# Antibody variants against a Bacteroidota nucleotidyltransferase family protein

Target, a nucleotidyltransferase family protein from Bacteroidota (possibly a single domain): MLHPILQHKLPEVVAICKQHRVKQLYAFGSVCTDKFDSESDIDFIISFDDLYFDDYADNYFSLESQLSKTLGRNIDLVTDRTIQNPFFRKVIEKTKTPIYE

Starting antibody Fv, numbered sequentially along each chain: VH: EVQLQESGPSLVKPSQTLSLTCSVTGDPLTSDFWSWIRKFPGNKLEYMGYINYSGRTSYHPSLKSRISITRDTSKNQYYLQLNSVTTEDTATYYCASFRFNVWGAGTTVTVSS VL: DIVLTQSPATLSVTPGDSVSLSCRASQSVGDILHWYQQKSHESPRLLIKYVSIRMSGIPSRFSGSGSGTDFTLSINSVETEDFGMYFCQQIKNSPFTFGGGTKLEIK

Structure prediction before any mutation:
Amino acid sequence: MLHPILQHKLPEVVAICKQHRVKQLYAFGSVCTDKFDSESDIDFIISFDDLYFDDYADNYFSLESQLSKTLGRNIDLVTDRTIQNPFFRKVIEKTKTPIYE
Amino acid sequence: EVQLQESGPSLVKPSQTLSLTCSVTGDPLTSDFWSWIRKFPGNKLEYMGYINYSGRTSYHPSLKSRISITRDTSKNQYYLQLNSVTTEDTATYYCASFRFNVWGAGTTVTVSS
Amino acid sequence: DIVLTQSPATLSVTPGDSVSLSCRASQSVGDILHWYQQKSHESPRLLIKYVSIRMSGIPSRFSGSGSGTDFTLSINSVETEDFGMYFCQQIKNSPFTFGGGTKLEIK
Repeated sequence: MLHPILQHKLPEVVAICKQHRVKQLYAFGSVCTDKFDSESDIDFIISFDDLYFDDYADNYFSLESQLSKTLGRNIDLVTDRTIQNPFFRKVIEKTKTPIYE
Repeated sequence: EVQLQESGPSLVKPSQTLSLTCSVTGDPLTSDFWSWIRKFPGNKLEYMGYINYSGRTSYHPSLKSRISITRDTSKNQYYLQLNSVTTEDTATYYCASFRFNVWGAGTTVTVSS
Repeated sequence: DIVLTQSPATLSVTPGDSVSLSCRASQSVGDILHWYQQKSHESPRLLIKYVSIRMSGIPSRFSGSGSGTDFTLSINSVETEDFGMYFCQQIKNSPFTFGGGTKLEIK
């Protein structure tokens, strides 16, 4: 289940993903549970279609900025490969919710 | 906990190649993107470039003809090579994570005859 | 290249004073601007990302504001551990660039 802060903005989030070469975007952590509160960050796992483009870094930072502005919260935008702890990865799979594919 | 540490020579002669190593502990290299940044005398910082988790690179345009960033995933190290150095390449060199939240301690390289 | 101009170059204050550090961009960087602290003999430390988002562990006396071309780092009630260099960085467009820094020093 997605907290309303994210649920109500899904069309905007999807539009931003289309503009930023996103392959997949998943929400995880507290925003996908009833534990989300006024101090919570919004956590996403992201992958991109291709890593070859010259402006990859520009694209990544623009995406994270626009998601934060649209959702009015701090965004923790993590690539799938930065999660290497197998126990933490299993916990993430329990809360992980598809946002864009 | 991710930690980064630079190593390499502190003195390089003009026209030679500057070669530095960044040793990464706490995460595999394939989990992130990794950057080189340098700080010149006088406190000017310059972003030099990065290597992504698939091994592709992006470089500052002013350095493209001289720079190479490479990696060895089996040693969990990535490397900076800067060819044809001049005294203007004298700086403290840092390795850093792509999101700039983790930095190495820095290594000072002097380019001098 | 986008030029970031920081002012003042040096700011001398007494602990307890509140200060503002300026960063101005030669063209709009939107909200894609970061602030760093660098103390003597240390590497840079990311304080604030995207203008106003404090990194974990950064005291609330640090805050950032601005957009487009004009940005401010504010420190309310400077503490002795705050003295050092402060840099802004734009990551809107490659090549990513840094400002020339502001030195915050004890009066």

All structures and binding effects here are computed, and would take experiments to confirm.

## Heavy-chain F98M

Q: Heavy-chain Phe98, in CDR-H3, rests against target Tyr56, Ala57, Tyr60 and Phe61. What does methionine do in its place?

A: The replacement is predicted to be tolerated, and the starting antibody remains the working design. Met98 keeps only Tyr60, while heavy-chain Phe33 picks up target Ala57 and heavy-chain Tyr53 reaches target Tyr56. These neighbors may compensate for the missing ring.

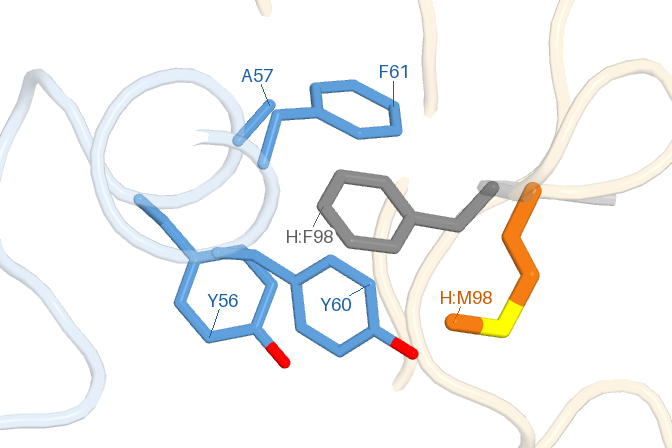
Heavy-chain F98M beside target Tyr56, Ala57, Tyr60 and Phe61, with the old side chain gray, the new one orange and the target's residues blue. In every panel, a dashed line is a polar contact in that particular model; the description keeps to bonds found in a majority of the models.

## Heavy-chain S54D

Q: Heavy-chain Ser54, in CDR-H2, has no consistent partner on the target. How does aspartate fare there?

A: S54D is predicted to be advantageous and joins the working design. Asp54 only grazes target Phe53 and Arg81, and heavy-chain Arg56 shifts from target Tyr52 to Phe53. A negative charge near Arg81 could help, though such light contact is thin evidence.

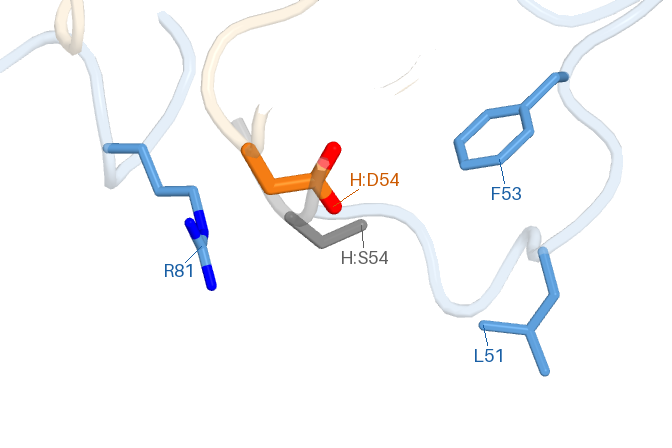
Heavy-chain S54D with target Leu51, Phe53 and Arg81.

## Heavy-chain F98Y with light-chain D31Y and Y50W

Q: Heavy-chain Phe98 lies on the target's aromatic patch. Light-chain Asp31 (CDR-L1) forms a salt bridge with target Lys69, and light-chain Tyr50 (CDR-L2) meets target Glu64 and Ser65, hydrogen-bonding to the former. What if all three grow larger?

A: Together they are predicted to be damaging and are dropped. Tyr98 retains only Tyr60, Tyr31 leans on Lys69 without a charge pair, and Trp50 adds target Phe61 but loses the hydrogen bond. New hydrogen bonds from CDR-H1 apparently fail to compensate, and no single replacement can be blamed.

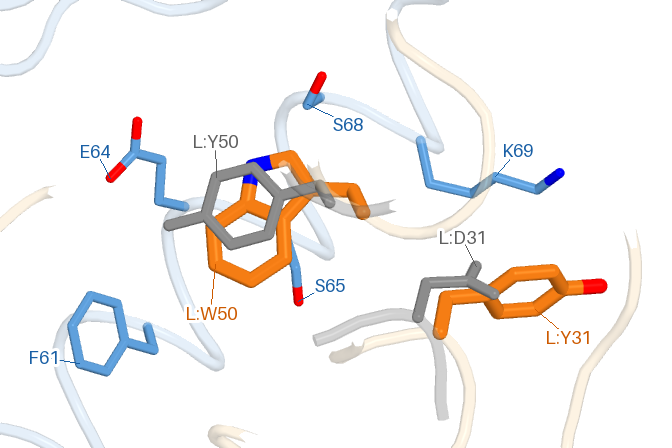
Light-chain Y50W and D31Y with target Phe61, Glu64, Ser65, Ser68 and Lys69.

## Light-chain N93S

Q: Light-chain Asn93, in CDR-L3, brushes target Asp58. Does shortening it to serine matter?

A: This variant is predicted to be tolerated and is not adopted. Ser93 is similarly peripheral to Asp58, so exchanging small polar residues probably changes little.

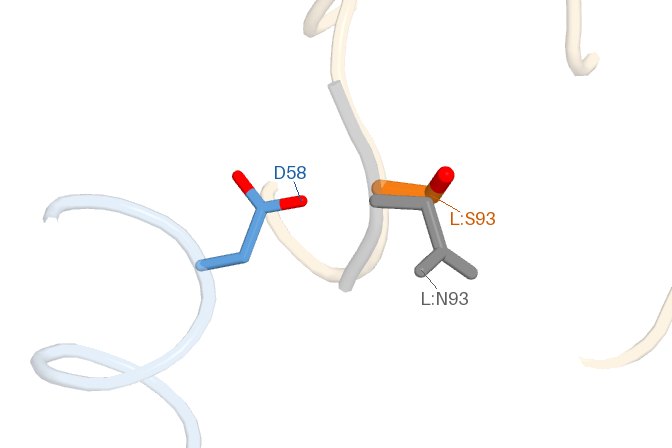
Light-chain N93S near target Asp58.

## Heavy-chain F33I and Y50L with light-chain N93F

Q: Heavy-chain Phe33 (CDR-H1) touches target Tyr56, heavy-chain Tyr50 (CDR-H2) touches target Ala57, and light-chain Asn93 skirts target Asp58. What follows when the rings become aliphatic and the asparagine becomes aromatic?

A: The combination is predicted to be damaging, so the working design stands. Ile33 still meets Tyr56, but neither Leu50 nor Phe93 finds a stable partner, and light-chain Ser94 loses its backbone hydrogen bond to Asp58. A looser fit around Ala57 and Asp58 is a plausible shared cause.

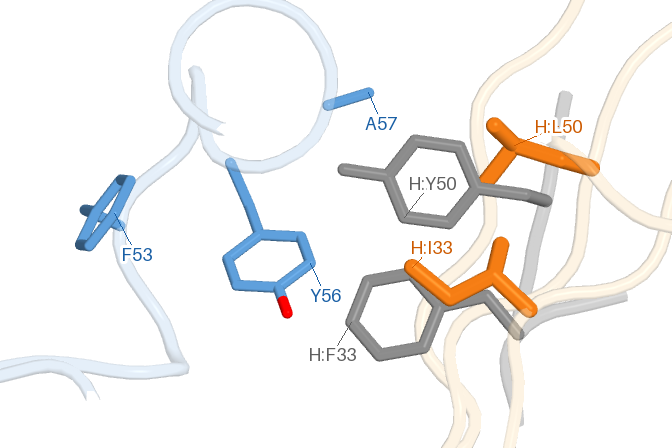
Heavy-chain Y50L and F33I with target Phe53, Tyr56 and Ala57.

## Light-chain K49T

Q: Light-chain Lys49, a framework residue, hydrogen-bonds to target Asn74. What happens with threonine?

A: K49T is predicted to be damaging, and lysine stays. Thr49 hardly reaches Asn74 and the hydrogen bond disappears. Threonine is polar too, but probably too short to span the gap to this target loop.

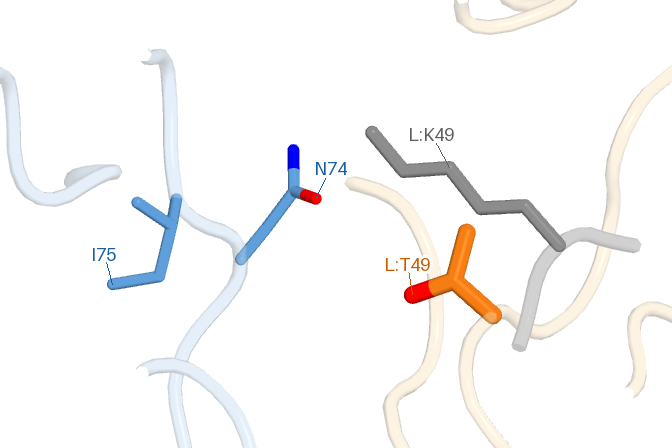
Light-chain K49T with target Asn74 and Ile75.

## Light-chain I91L

Q: Light-chain Ile91, in CDR-L3, sits against target Phe61. How does its isomer leucine compare?

A: Leucine is predicted to be advantageous and is carried forward. It touches the same Phe61, while a salt bridge between heavy-chain Arg99 and target Asp76 is lost, so the contacts do not explain the gain. Branching farther from the backbone may fit the ring better.

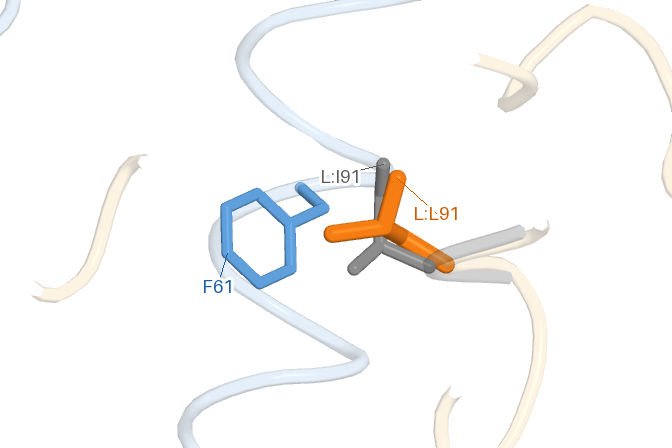
Light-chain I91L against target Phe61.

## Heavy-chain D54S

Q: In the current working design, heavy-chain Asp54 forms a salt bridge with target Arg81. What does a return to serine do?

A: The reversal is predicted to be tolerated, though the working design keeps aspartate. Ser54 gives up the bridge and merely skims target Tyr52. Despite the earlier gain from S54D, this charge pair seems dispensable in the present background.

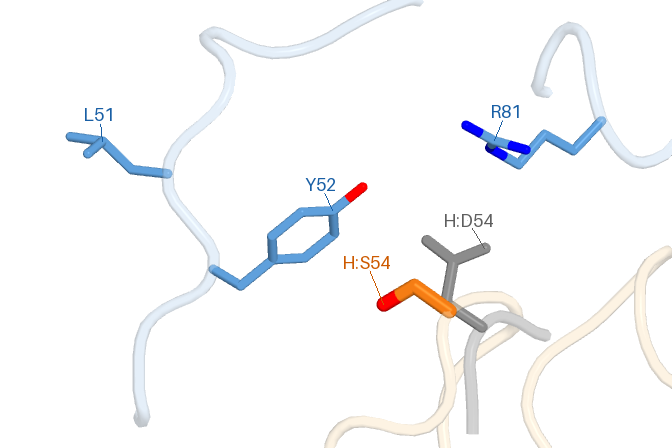
Heavy-chain D54S with target Leu51, Tyr52 and Arg81.

## Light-chain Y50F

Q: Light-chain Tyr50 lies along target Glu64 and Ser65, hydrogen-bonding to Glu64 and the backbone of target Phe61. What is the effect of removing its hydroxyl?

A: Y50F is predicted to be tolerated, and tyrosine is retained. Phe50 loses the hydrogen bonds but stays against Glu64 and Ser65, and heavy-chain Arg99 regains its bridge to target Asp76. The ring may contribute more than the hydroxyl.

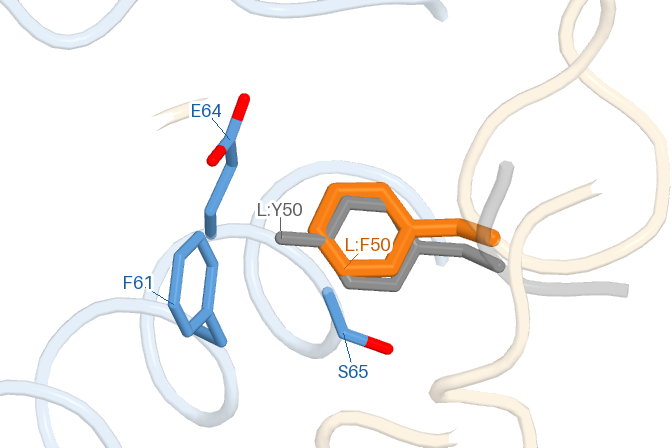
Light-chain Y50F with target Phe61, Glu64 and Ser65.

## Heavy-chain P28F with light-chain D31T and I32V

Q: Heavy-chain Pro28 (CDR-H1) touches target Gln84. In CDR-L1, light-chain Asp31 pairs with target Lys69 and light-chain Ile32 meets target Phe61 and Ser62. How do phenylalanine, threonine and valine fare in these respective places?

A: This variant is predicted to be advantageous, and all three replacements enter the working design. Phe28 stays on Gln84, Thr31 trades the salt bridge for a hydrogen bond to target Ser65, and Val32 keeps only Phe61. Heavy-chain Asp54 also gains a hydrogen bond to target Tyr52. The broader surface at Gln84 or the new polar contacts could be responsible, but their effects cannot be separated.

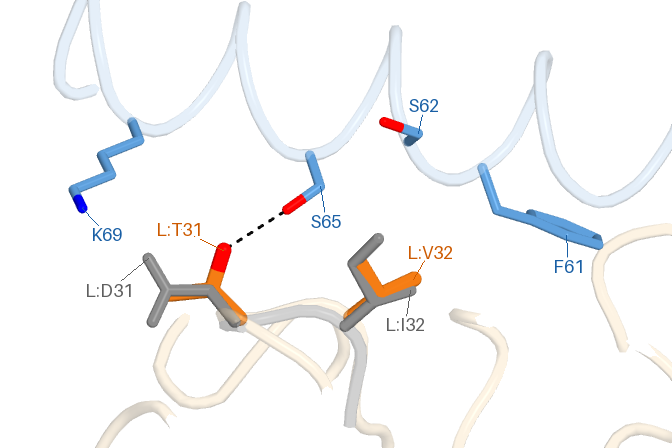
Light-chain I32V and D31T with target Phe61, Ser62, Ser65 and Lys69.

## Heavy-chain Y53F and F98V with light-chain V32L

Q: Heavy-chain Tyr53 (CDR-H2) contacts target Leu51, Arg81 and Thr82, and heavy-chain Phe98 spans target Ala57, Tyr60 and Phe61. Light-chain Val32 also meets Phe61. What comes of phenylalanine, valine and leucine, respectively?

A: The set is predicted to be damaging and is discarded. Heavy-chain Phe53 keeps Arg81 but exchanges its other partners for target Tyr56, while Val98 and Leu32 touch only Phe61. Heavy-chain Asp54 loses its bonds to target Tyr52 and Arg81. Reduced central packing and a disturbed CDR-H2 may both contribute, despite new contacts from heavy-chain Phe33 and Tyr50.

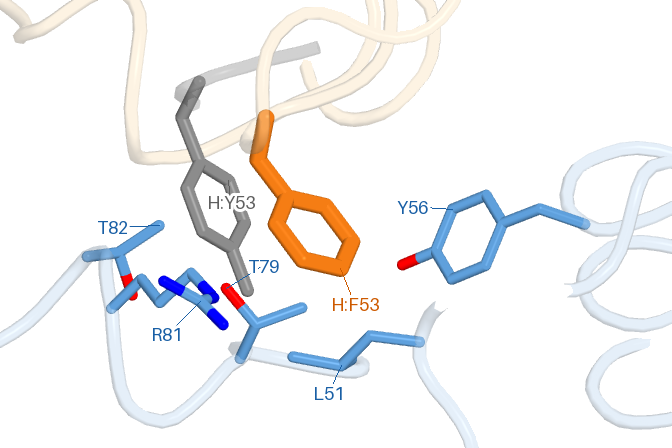
Heavy-chain Y53F with target Leu51, Tyr56, Thr79, Arg81 and Thr82.

## Light-chain F96I

Q: Light-chain Phe96, in CDR-L3, covers target Ala57, Asp58 and Phe61. What does isoleucine change?

A: F96I is predicted to be tolerated, without displacing the working design. Ile96 keeps just a glancing contact with Phe61, which light-chain Tyr50 now also touches. That may offset some of the loss, but the contacts do not fully explain the neutral result.

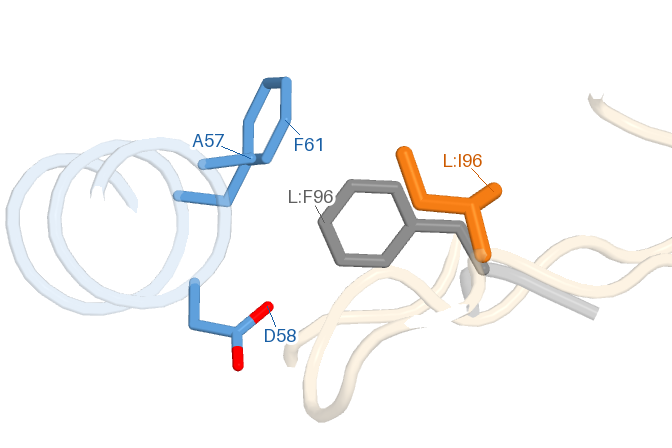
Light-chain F96I with target Ala57, Asp58 and Phe61.

## Light-chain K92S

Q: Light-chain Lys92, in CDR-L3, makes only faint contact with target Asp58. How does uncharged serine compare?

A: The swap is predicted to be tolerated and is not taken up. Ser92 remains marginal, and light-chain Thr31 adds a backbone hydrogen bond to target Ser65. The lysine formed no salt bridge, so its charge probably offered little.

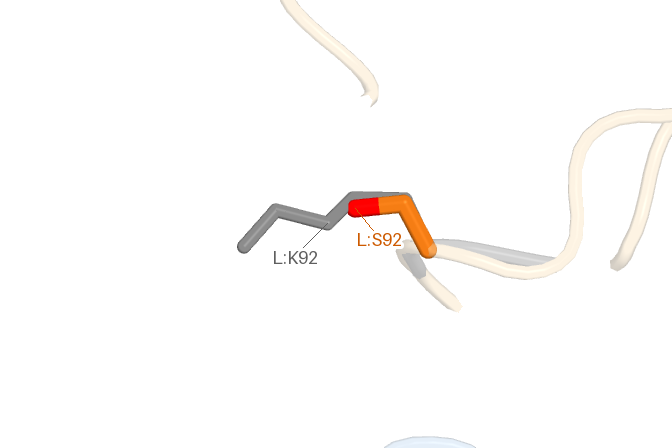
Light-chain K92S, with no target residue close enough to be drawn.

## Light-chain Y50F in the updated background

Q: With CDR-L1 now altered, light-chain Tyr50 still touches target Glu64 and Ser65 and hydrogen-bonds to Glu64. How does phenylalanine fare here?

A: It is again predicted to be tolerated, leaving the working design unchanged. Phe50 loses the hydrogen bond but adds target Phe61, and light-chain Lys49 forms a salt bridge with Glu64. The hydroxyl appears optional in both backgrounds.

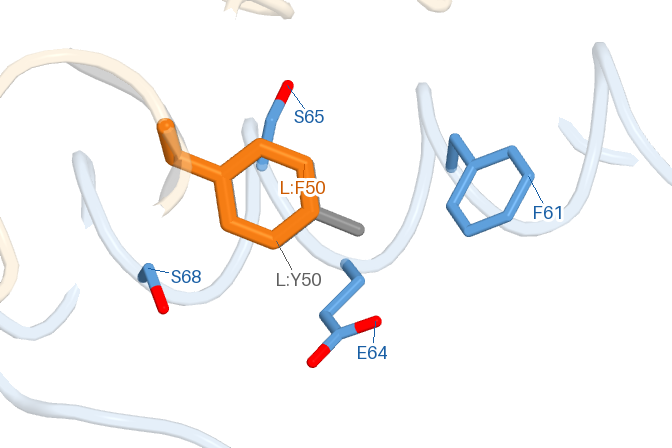
Light-chain Y50F with target Phe61, Glu64, Ser65 and Ser68.

## Heavy-chain F33D and F98I with light-chain L91I

Q: Heavy-chain Phe33 meets target Tyr56, heavy-chain Phe98 meets target Ala57, Tyr60 and Phe61, and light-chain Leu91 shares Phe61. What happens with aspartate at the first position and isoleucine at the others?

A: This variant is predicted to be severely damaging and is set aside. Asp33 touches and hydrogen-bonds to Tyr56, Ile98 keeps only Ala57, and Ile91 stays on Phe61. Heavy-chain Asp54 and Arg56 lose their links to target Tyr52. Placing a charge beside a hydrophobic patch, thinning its packing and undoing I91L could all contribute.

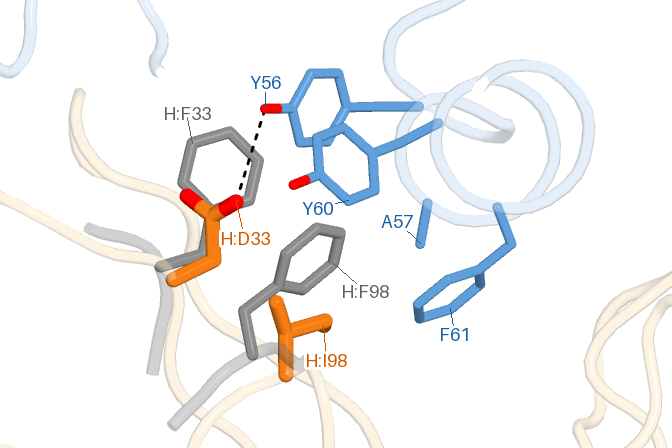
Heavy-chain F98I and F33D with target Tyr56, Ala57, Tyr60 and Phe61.

## What this target wants from a binder

The best design overall carries heavy-chain P28F and S54D with light-chain D31T, I32V and I91L. It is predicted to be strongly advantageous relative to the start, with a confidently modelled interface.

Its sequence: VH: EVQLQESGPSLVKPSQTLSLTCSVTGDFLTSDFWSWIRKFPGNKLEYMGYINYDGRTSYHPSLKSRISITRDTSKNQYYLQLNSVTTEDTATYYCASFRFNVWGAGTTVTVSS VL: DIVLTQSPATLSVTPGDSVSLSCRASQSVGTVLHWYQQKSHESPRLLIKYVSIRMSGIPSRFSGSGSGTDFTLSINSVETEDFGMYFCQQLKNSPFTFGGGTKLEIK

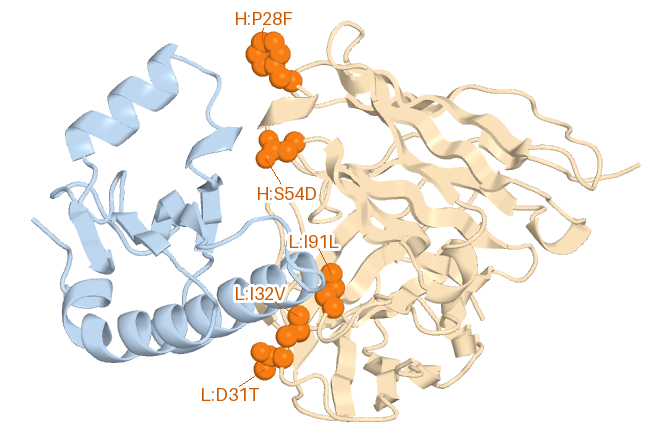
The whole final complex, with the target pale blue, the binder pale orange and side chains that differ from the start as orange spheres.

The predictions favor hydrophobic cover over the target helix bearing Tyr56, Ala57, Tyr60 and Phe61. Heavy-chain Phe33, Tyr50 and Phe98 and light-chain Val32, Leu91 and Phe96 provide it, with leucine preferred over isoleucine at light-chain 91. Methionine at heavy-chain 98 and isoleucine at light-chain 96 are each tolerated, so not every ring is required.

Around that center, they favor a long hydrogen-bond donor at light-chain 49 for target Asn74, and tyrosine or phenylalanine at light-chain 50 along target Glu64 and Ser65. Heavy-chain Tyr53 and Asp54 meet target Arg81, though that charge pair seems optional. Heavy-chain Arg99 pairs with target Asp76, and light-chain Ser94 hydrogen-bonds to target Asp58. Heavy-chain Phe28 at target Gln84 and light-chain Thr31 at target Ser65 are supported only as a group with light-chain Val32. Light-chain 92 and 93 each accept serine.

The clearest thing to avoid is shortening light-chain Lys49 to threonine. The predictions also disfavor the combinations that remove heavy-chain Phe33 or put tyrosine, valine or isoleucine at heavy-chain 98, although none of those replacements is assessed alone.